# A nanobody against an Oceanospirillum YqcC-like protein

The starting design is a nanobody that lays its CDR2 along one helix of the target, a YqcC-like domain-containing protein from Oceanospirillum, and its CDR3 along another. Every structure and outcome here is computed, with nothing measured in an assay.

Target: MISAYWIYFYGGFVSQSIQVQQLLEQLIIALQQERLWLSEPPPVEAFNSTEPFCIDTMNFVQWLQFVFIARMQALLDAKVNLPTNASITPLAEEYFRMNGIKAPQVMEVLARLEQCLAQG

Starting nanobody: EVQLAESGGGLVEPGGSLRLSCAASGRISSIIAMGWGRQAPGKQRELVATITSSGRTWYVDSVKGRFTISRDNAKNTVYLQMNSLKPEDTAVYYCNATFLSVSSGIRISWGQGTQVTVSS

The predicted pose of the binder on its target:
Amino acid sequence: MISAYWIYFYGGFVSQSIQVQQLLEQLIIALQQERLWLSEPPPVEAFNSTEPFCIDTMNFVQWLQFVFIARMQALLDAKVNLPTNASITPLAEEYFRMNGIKAPQVMEVLARLEQCLAQG
Amino acid sequence: EVQLAESGGGLVEPGGSLRLSCAASGRISSIIAMGWGRQAPGKQRELVATITSSGRTWYVDSVKGRFTISRDNAKNTVYLQMNSLKPEDTAVYYCNATFLSVSSGIRISWGQGTQVTVSS
């Protein structure tokens, strides 16, 4: 007996998971639209990195696509708590600036994703 | 993990239409997006269209308004309706699927390809 009004009003917890799922899909589309979506994963051994963001074995775009999206989707599928500290946007800004890449849609989606995760 | 089988390619005159199909099998519940790429002779493969598990779509600019991607969930099949075909659409078209692998994060599968030839 939960009306649509109650779902919208009390659904902050449920709304966060739904919003994150939607933002991950928007991130996939934004990466494709801005020609950053890669057709090949890094070598298997690159995933064995113990460094933050796999910085010793991957570039940021590889990490975003093949590690971050995968881990976030796995957390959503397992219905466990999502991380509340996702400081991804500063790293993204520096990577795109250093490589001369203009990716405004990816940046907007990442900022919205960080904001959504911080509210949990 | 995910196997893809394309069909529907062929020879068509400019202005004609074709409908490509791609059936997915295997661990289909782990698929988060499916789509099409194409590779013309002497060129790199380019992404053409994507559809996410929630139905969000993306198209490369050169096909917007002419191509439509769709999904039949009951058959685990995606379609690419290609209308107003032009000679520059001539390519091998490859289906792809992005899915979550239990052991190695996000993975991408590609089909074997189907030839589309547009000539008068």

Numbering is sequential along each chain, with no antibody scheme applied. In CDR2, Thr52, Ser53 and Ser54 hydrogen-bond to target Glu25, Thr50 hydrogen-bonds to target Gln32, and Arg56 and Trp58 cover target Ile29. CDR3 meets the helix bearing target Phe66 and Ala70, as well as a loop containing target Trp37 and Ser39. At the margins, CDR1 Ile32 touches target Gln73 and framework Leu47 rests against target Trp37.

Each candidate is built from, and compared with, the best design so far, called the parent.

## The Trp37 loop and the two helices

The first candidate is p.Thr98Arg, at a CDR3 threonine that rests against target Trp37. In this variant, predicted recognition of the target is poorer. No reliable pose emerges, so the arginine's contacts are unknown. A long, charged side chain may be hard to accommodate where a compact one meets the indole ring.

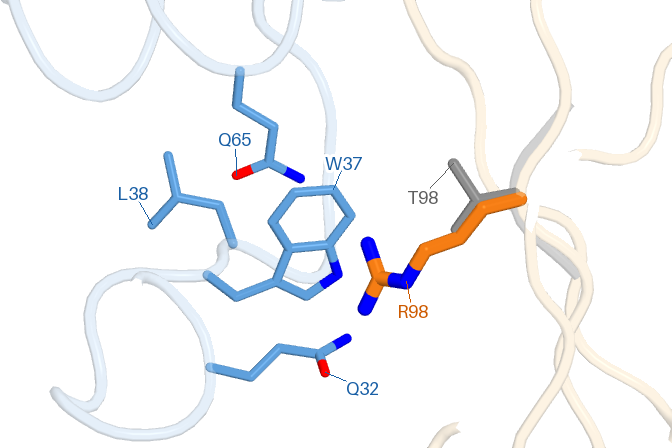
p.Thr98Arg overlaid on the parent's pose near target Trp37 and Gln65, with the old side chain gray, the new one orange and target residues blue. The close-ups each come from a single predicted structure, whose polar contacts are dashed; the text goes by what most predictions agree on, which may be fewer bonds.

Next comes p.Ser53His + p.Thr57Ile in CDR2. Ser53 hydrogen-bonds to target Glu25, while Thr57 only grazes target Ile29. Following these mutations, the binder is expected to hold the target less tightly, and its placement is uncertain. An imidazole may not reproduce the short reach of serine's hydroxyl, though either mutation could be responsible.

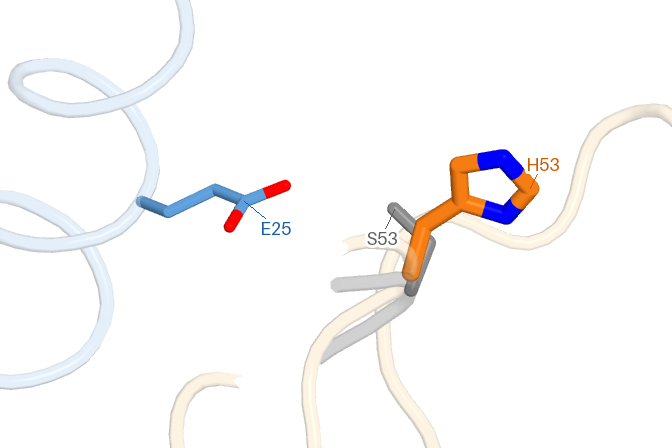
p.Ser53His beside target Glu25.

In CDR3, p.Leu100Ile alters a leucine that lies against target Ala70 and Ala74. On this parent, the modelled result is looser binding, with no dependable pose. Isoleucine is just as hydrophobic but branches closer to the backbone, so the difference may be one of fit in these particular surroundings.

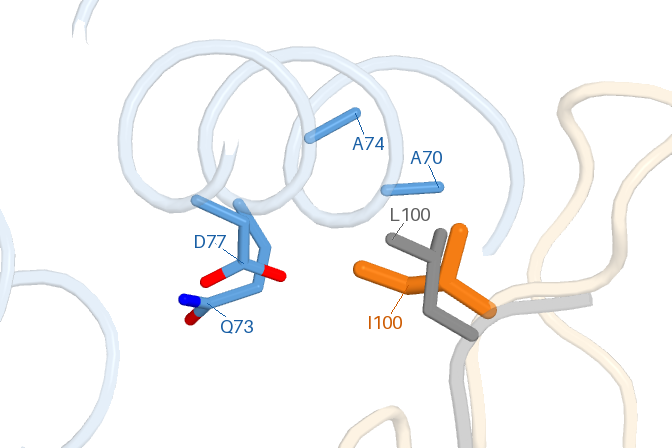
p.Leu100Ile with target Ala70, Gln73, Ala74 and Asp77.

The mutation p.Ser54Asn replaces another CDR2 serine that hydrogen-bonds to target Glu25. The call is that predicted binding goes down, and the complex is too uncertain to read. Asparagine can donate hydrogen bonds too, but its amide sits farther out, suggesting that polarity alone is not enough here.

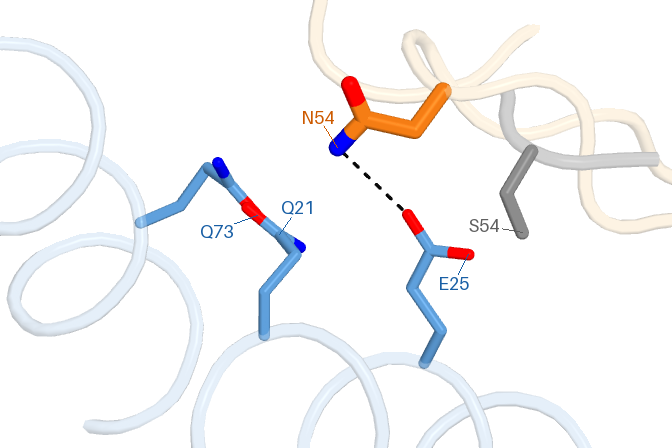
p.Ser54Asn with target Gln21, Glu25 and Gln73.

With p.Ile106His, the residue changed is a CDR3 isoleucine nestled against target Phe66 and Ala70. The short version: likely worse binding. There is no trustworthy pose to explain why, though a rigid, polar ring may fit awkwardly beside that nonpolar patch.

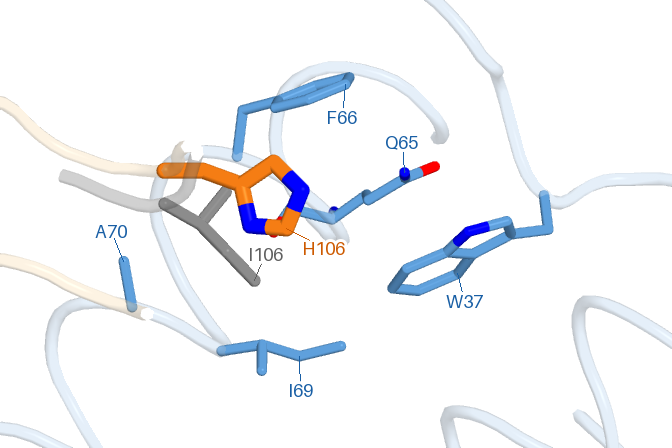
p.Ile106His with target Trp37, Phe66, Ile69 and Ala70.

Back in CDR2, p.Ser53Thr adds a methyl group to a serine whose partner is target Glu25. Introducing it decreases the computed affinity and leaves the binding mode unresolved. Since the hydroxyl survives, the extra branch may crowd the turn or misalign the hydrogen bond.

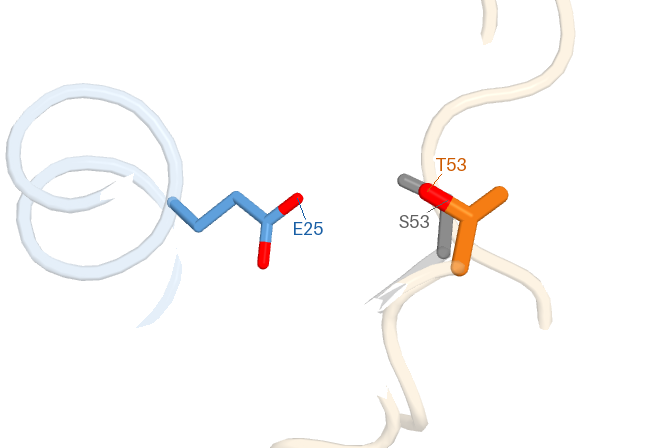
p.Ser53Thr superimposed on the parent's pose beside target Glu25.

The mutation p.Trp58Arg replaces the CDR2 tryptophan that spans target Ile29, Gln32 and Gln33. In this variant, modelled recognition is poorer, and no clear arrangement forms. A broad, flat indole can cover an exposed isoleucine and neighbouring glutamines at once, which a flexible, charged arginine probably does less well.

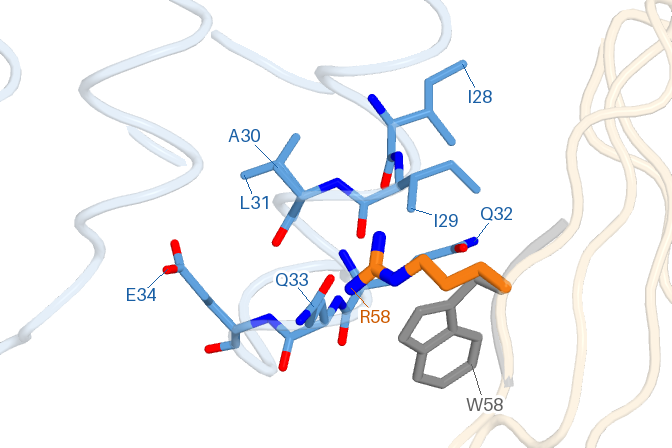
p.Trp58Arg overlaid on the parent's pose near target Ile29, Gln32 and Gln33.

In CDR3, p.Leu100Phe puts an aromatic ring in place of the leucine touching target Ala70 and Ala74. Following this mutation, the binder is predicted to bind less tightly, without a settled pose. Those alanines leave the helix surface close at hand, and a phenyl ring may be too bulky to sit against it.

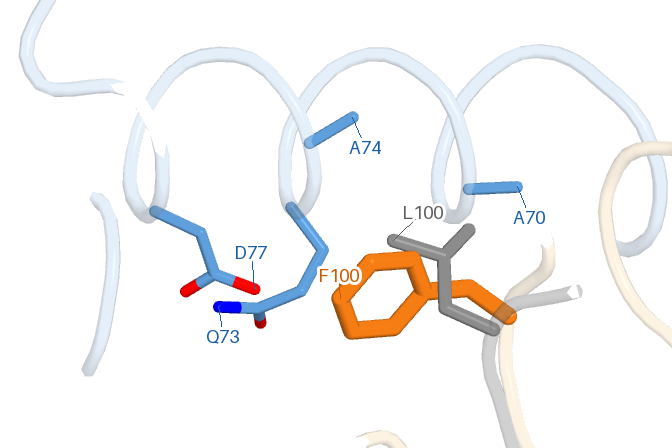
p.Leu100Phe with target Ala70, Gln73, Ala74 and Asp77.

## CDR2 and CDR3 in combination

The pair p.Ser54Leu + p.Ile106Gln changes a hydrogen-bond partner of target Glu25 and the isoleucine against target Phe66 and Ala70. The predicted result is a looser hold, with the nanobody's position in doubt. Leucine has no hydroxyl to offer the glutamate, a plausible cost, but this candidate cannot separate the two mutations.

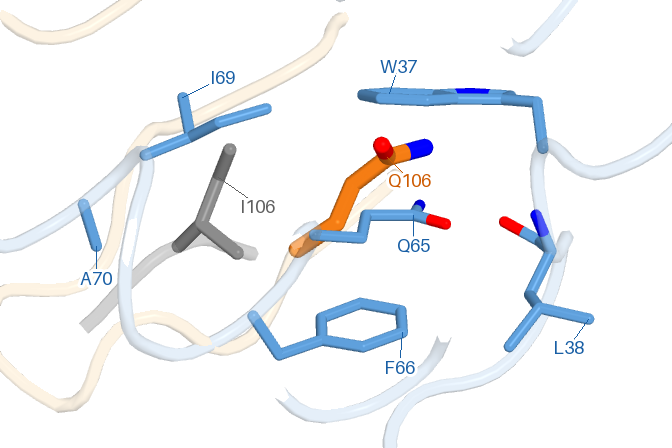
p.Ile106Gln laid onto the parent's pose near target Phe66, Ile69 and Ala70.

Another pair, p.Arg56Leu + p.Ile106Gln, makes the same CDR3 change and replaces the CDR2 arginine lying over target Gln26 and Ile29. Here the call is that predicted binding goes up by a large margin, and both mutations pass into the new parent.

Leu56 sits against target Glu25 and Gln26, while Gln106 keeps no consistent contact with the target. Elsewhere, binder Ile32 gains contact with target Glu25, binder Ala33 with target Ile28, and binder Arg107 with target Phe47. A shorter, nonpolar side chain at 56 may lie more neatly along the helix, and releasing position 106 may let CDR3 settle differently. Neither mutation is tried alone, so the credit belongs to the pair.

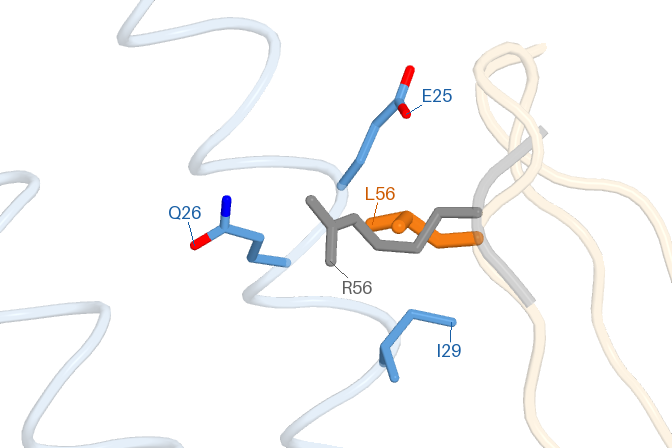
p.Arg56Leu with target Glu25, Gln26 and Ile29.

## Around Trp37 and Glu25

On this parent, p.Thr98Arg again replaces the CDR3 threonine against target Trp37. The short version: likely much worse binding, with no credible pose. Arginine has now lost in two backgrounds, strengthening the inference that its length or charge is unwelcome here.

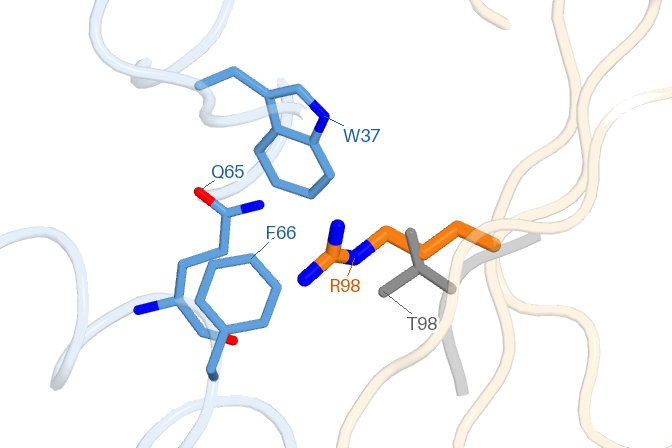
p.Thr98Arg with target Trp37, Gln65 and Phe66.

Next is p.Ser54Leu + p.Ser104Asp. Ser54 now hydrogen-bonds to target Glu25 through both backbone and side chain, whereas Ser104 in CDR3 has no lasting target contact. Introducing the pair sharply decreases predicted affinity, and the pose becomes unreliable. Losing the Ser54 hydroxyl is the readier explanation, consistent with the other substitutions there, but the added negative charge could also contribute.

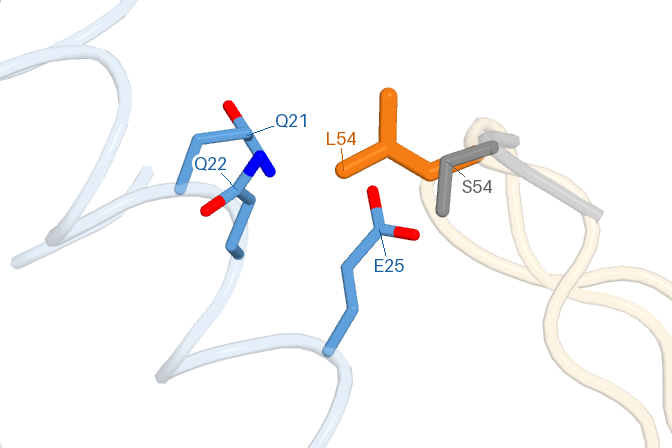
p.Ser54Leu with target Gln21, Gln22 and Glu25.

The mutation p.Thr52Leu changes a CDR2 threonine that hydrogen-bonds to target Glu25 and also nestles against Glu25 and Ile29. In this variant, computed recognition is far poorer, and no convincing complex forms. Threonine offers a hydroxyl to the carboxylate and a methyl to nonpolar neighbours. Leucine supplies only the nonpolar part, probably with too much bulk.

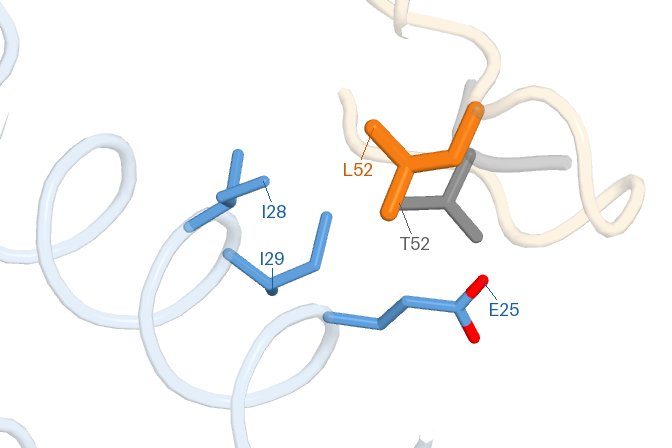
p.Thr52Leu with target Glu25, Ile28 and Ile29.

At the end of CDR3, p.Ile108Tyr replaces an isoleucine that, in this parent, touches target Phe66. Following this mutation, the binder is predicted to bind more tightly, and Tyr108 is carried forward.

The tyrosine keeps the Phe66 contact, lies against target Trp37 and Ser39, and hydrogen-bonds to Trp37. An aromatic ring with a polar tip seems well suited to this junction of helix and loop, which offers both aromatic surface and hydrogen-bonding groups. The gain comes even though binder Ile32 loses touch with target Glu25, and binder Ala33 with target Ile28.

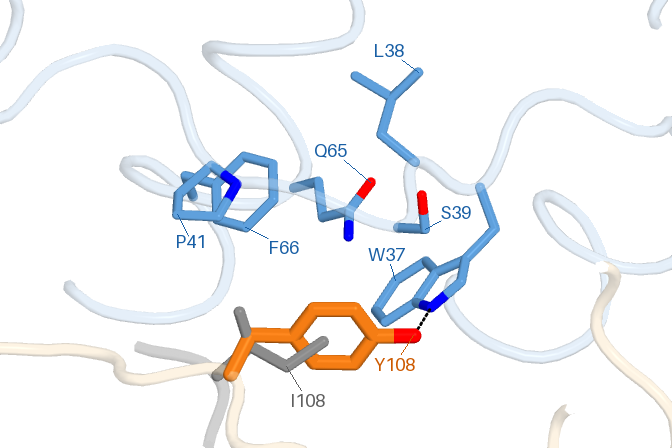
p.Ile108Tyr with target Trp37, Ser39, Pro41 and Phe66.

In CDR2, p.Ser54Pro targets the serine whose backbone and side chain both engage target Glu25. The modelled result is much looser binding, with no pose worth interpreting. Proline has neither a hydroxyl nor a backbone NH to donate, and its ring may also distort the turn.

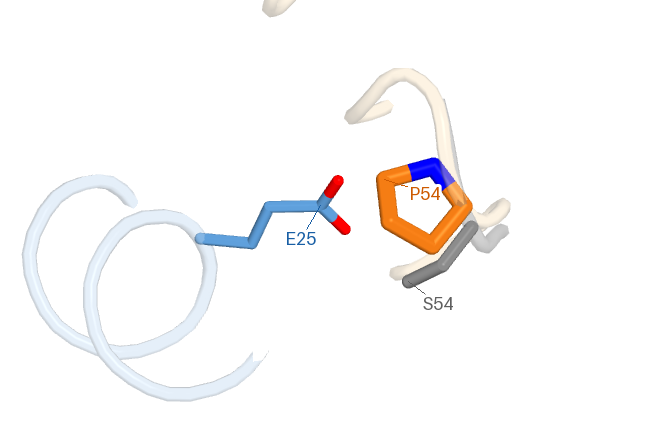
p.Ser54Pro superimposed on the parent's pose beside target Glu25.

## The Ala70 helix face

The mutation p.Leu100Ile returns on the current parent, where this CDR3 leucine touches target Ala70, Gln73 and Ala74. The call is that predicted binding goes up, and the mutation is kept.

Ile100 stays against Ala70 and Gln73 but gives up Ala74, so its own contacts do not explain the gain. The same mutation lowers predicted binding in the starting design. The intervening changes, including those at binder positions 106 and 108, may have reseated CDR3 so that a branch near the backbone now fits.

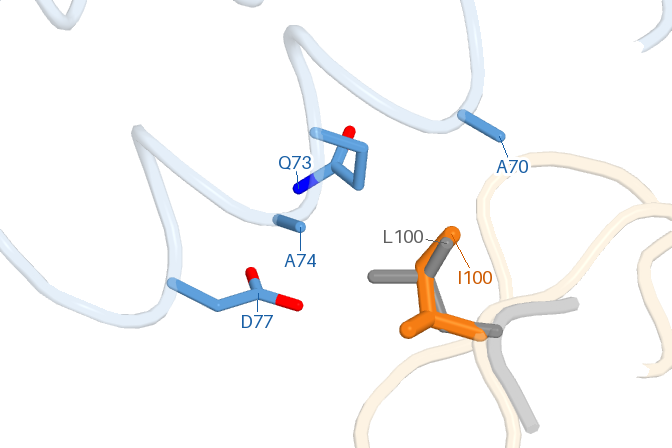
p.Leu100Ile with target Ala70, Gln73, Ala74 and Asp77.

## The assembled interface

That candidate is the best overall. It carries p.Arg56Leu + p.Leu100Ile + p.Ile106Gln + p.Ile108Tyr and is predicted to bind far better than the starting design, with a confidently modelled interface.

Final nanobody: EVQLAESGGGLVEPGGSLRLSCAASGRISSIIAMGWGRQAPGKQRELVATITSSGLTWYVDSVKGRFTISRDNAKNTVYLQMNSLKPEDTAVYYCNATFISVSSGQRYSWGQGTQVTVSS

Beyond the mutated sites, CDR1 Ser29 and Ser30 hydrogen-bond to target Asp77, and binder Ile32 and Ala33 meet target Ile28. Binder Arg107 lies against target Phe47 and Ala70 and hydrogen-bonds to the backbone of Phe66. Framework Trp110 hydrogen-bonds to the backbone of target Ser39.

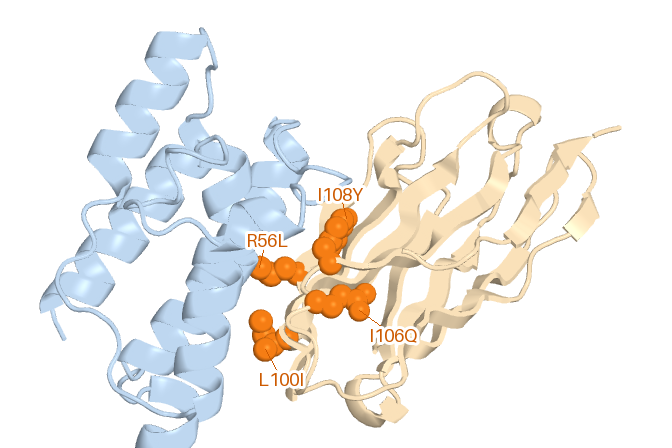
The whole final complex, with the target pale blue, the binder pale orange and side chains that differ from the start as orange spheres.

## What this target wants

Around target Glu25, the predictions favor small hydroxyl side chains: binder Thr52, Ser53 and Ser54. Every candidate that alters one of them fares worse, even with a change as modest as serine to threonine. Farther along that helix, they favor keeping the broad ring of Trp58 over target Ile29, Gln32 and Gln33. Leucine at binder position 56 and glutamine at 106 are favored as a pair, so the original hydrophobic contact at 106 appears dispensable, although histidine there loses on the starting design.

Near target Trp37 and Phe66, the predictions favor a compact threonine at binder position 98 and tyrosine at 108. Against target Ala70, they favor an aliphatic residue at 100, with the choice between leucine and isoleucine depending on the rest of the binder. They argue against arginine at 58 or 98, phenylalanine at 100 in the one background tried, and added bulk or proline in the CDR2 turn that holds Glu25.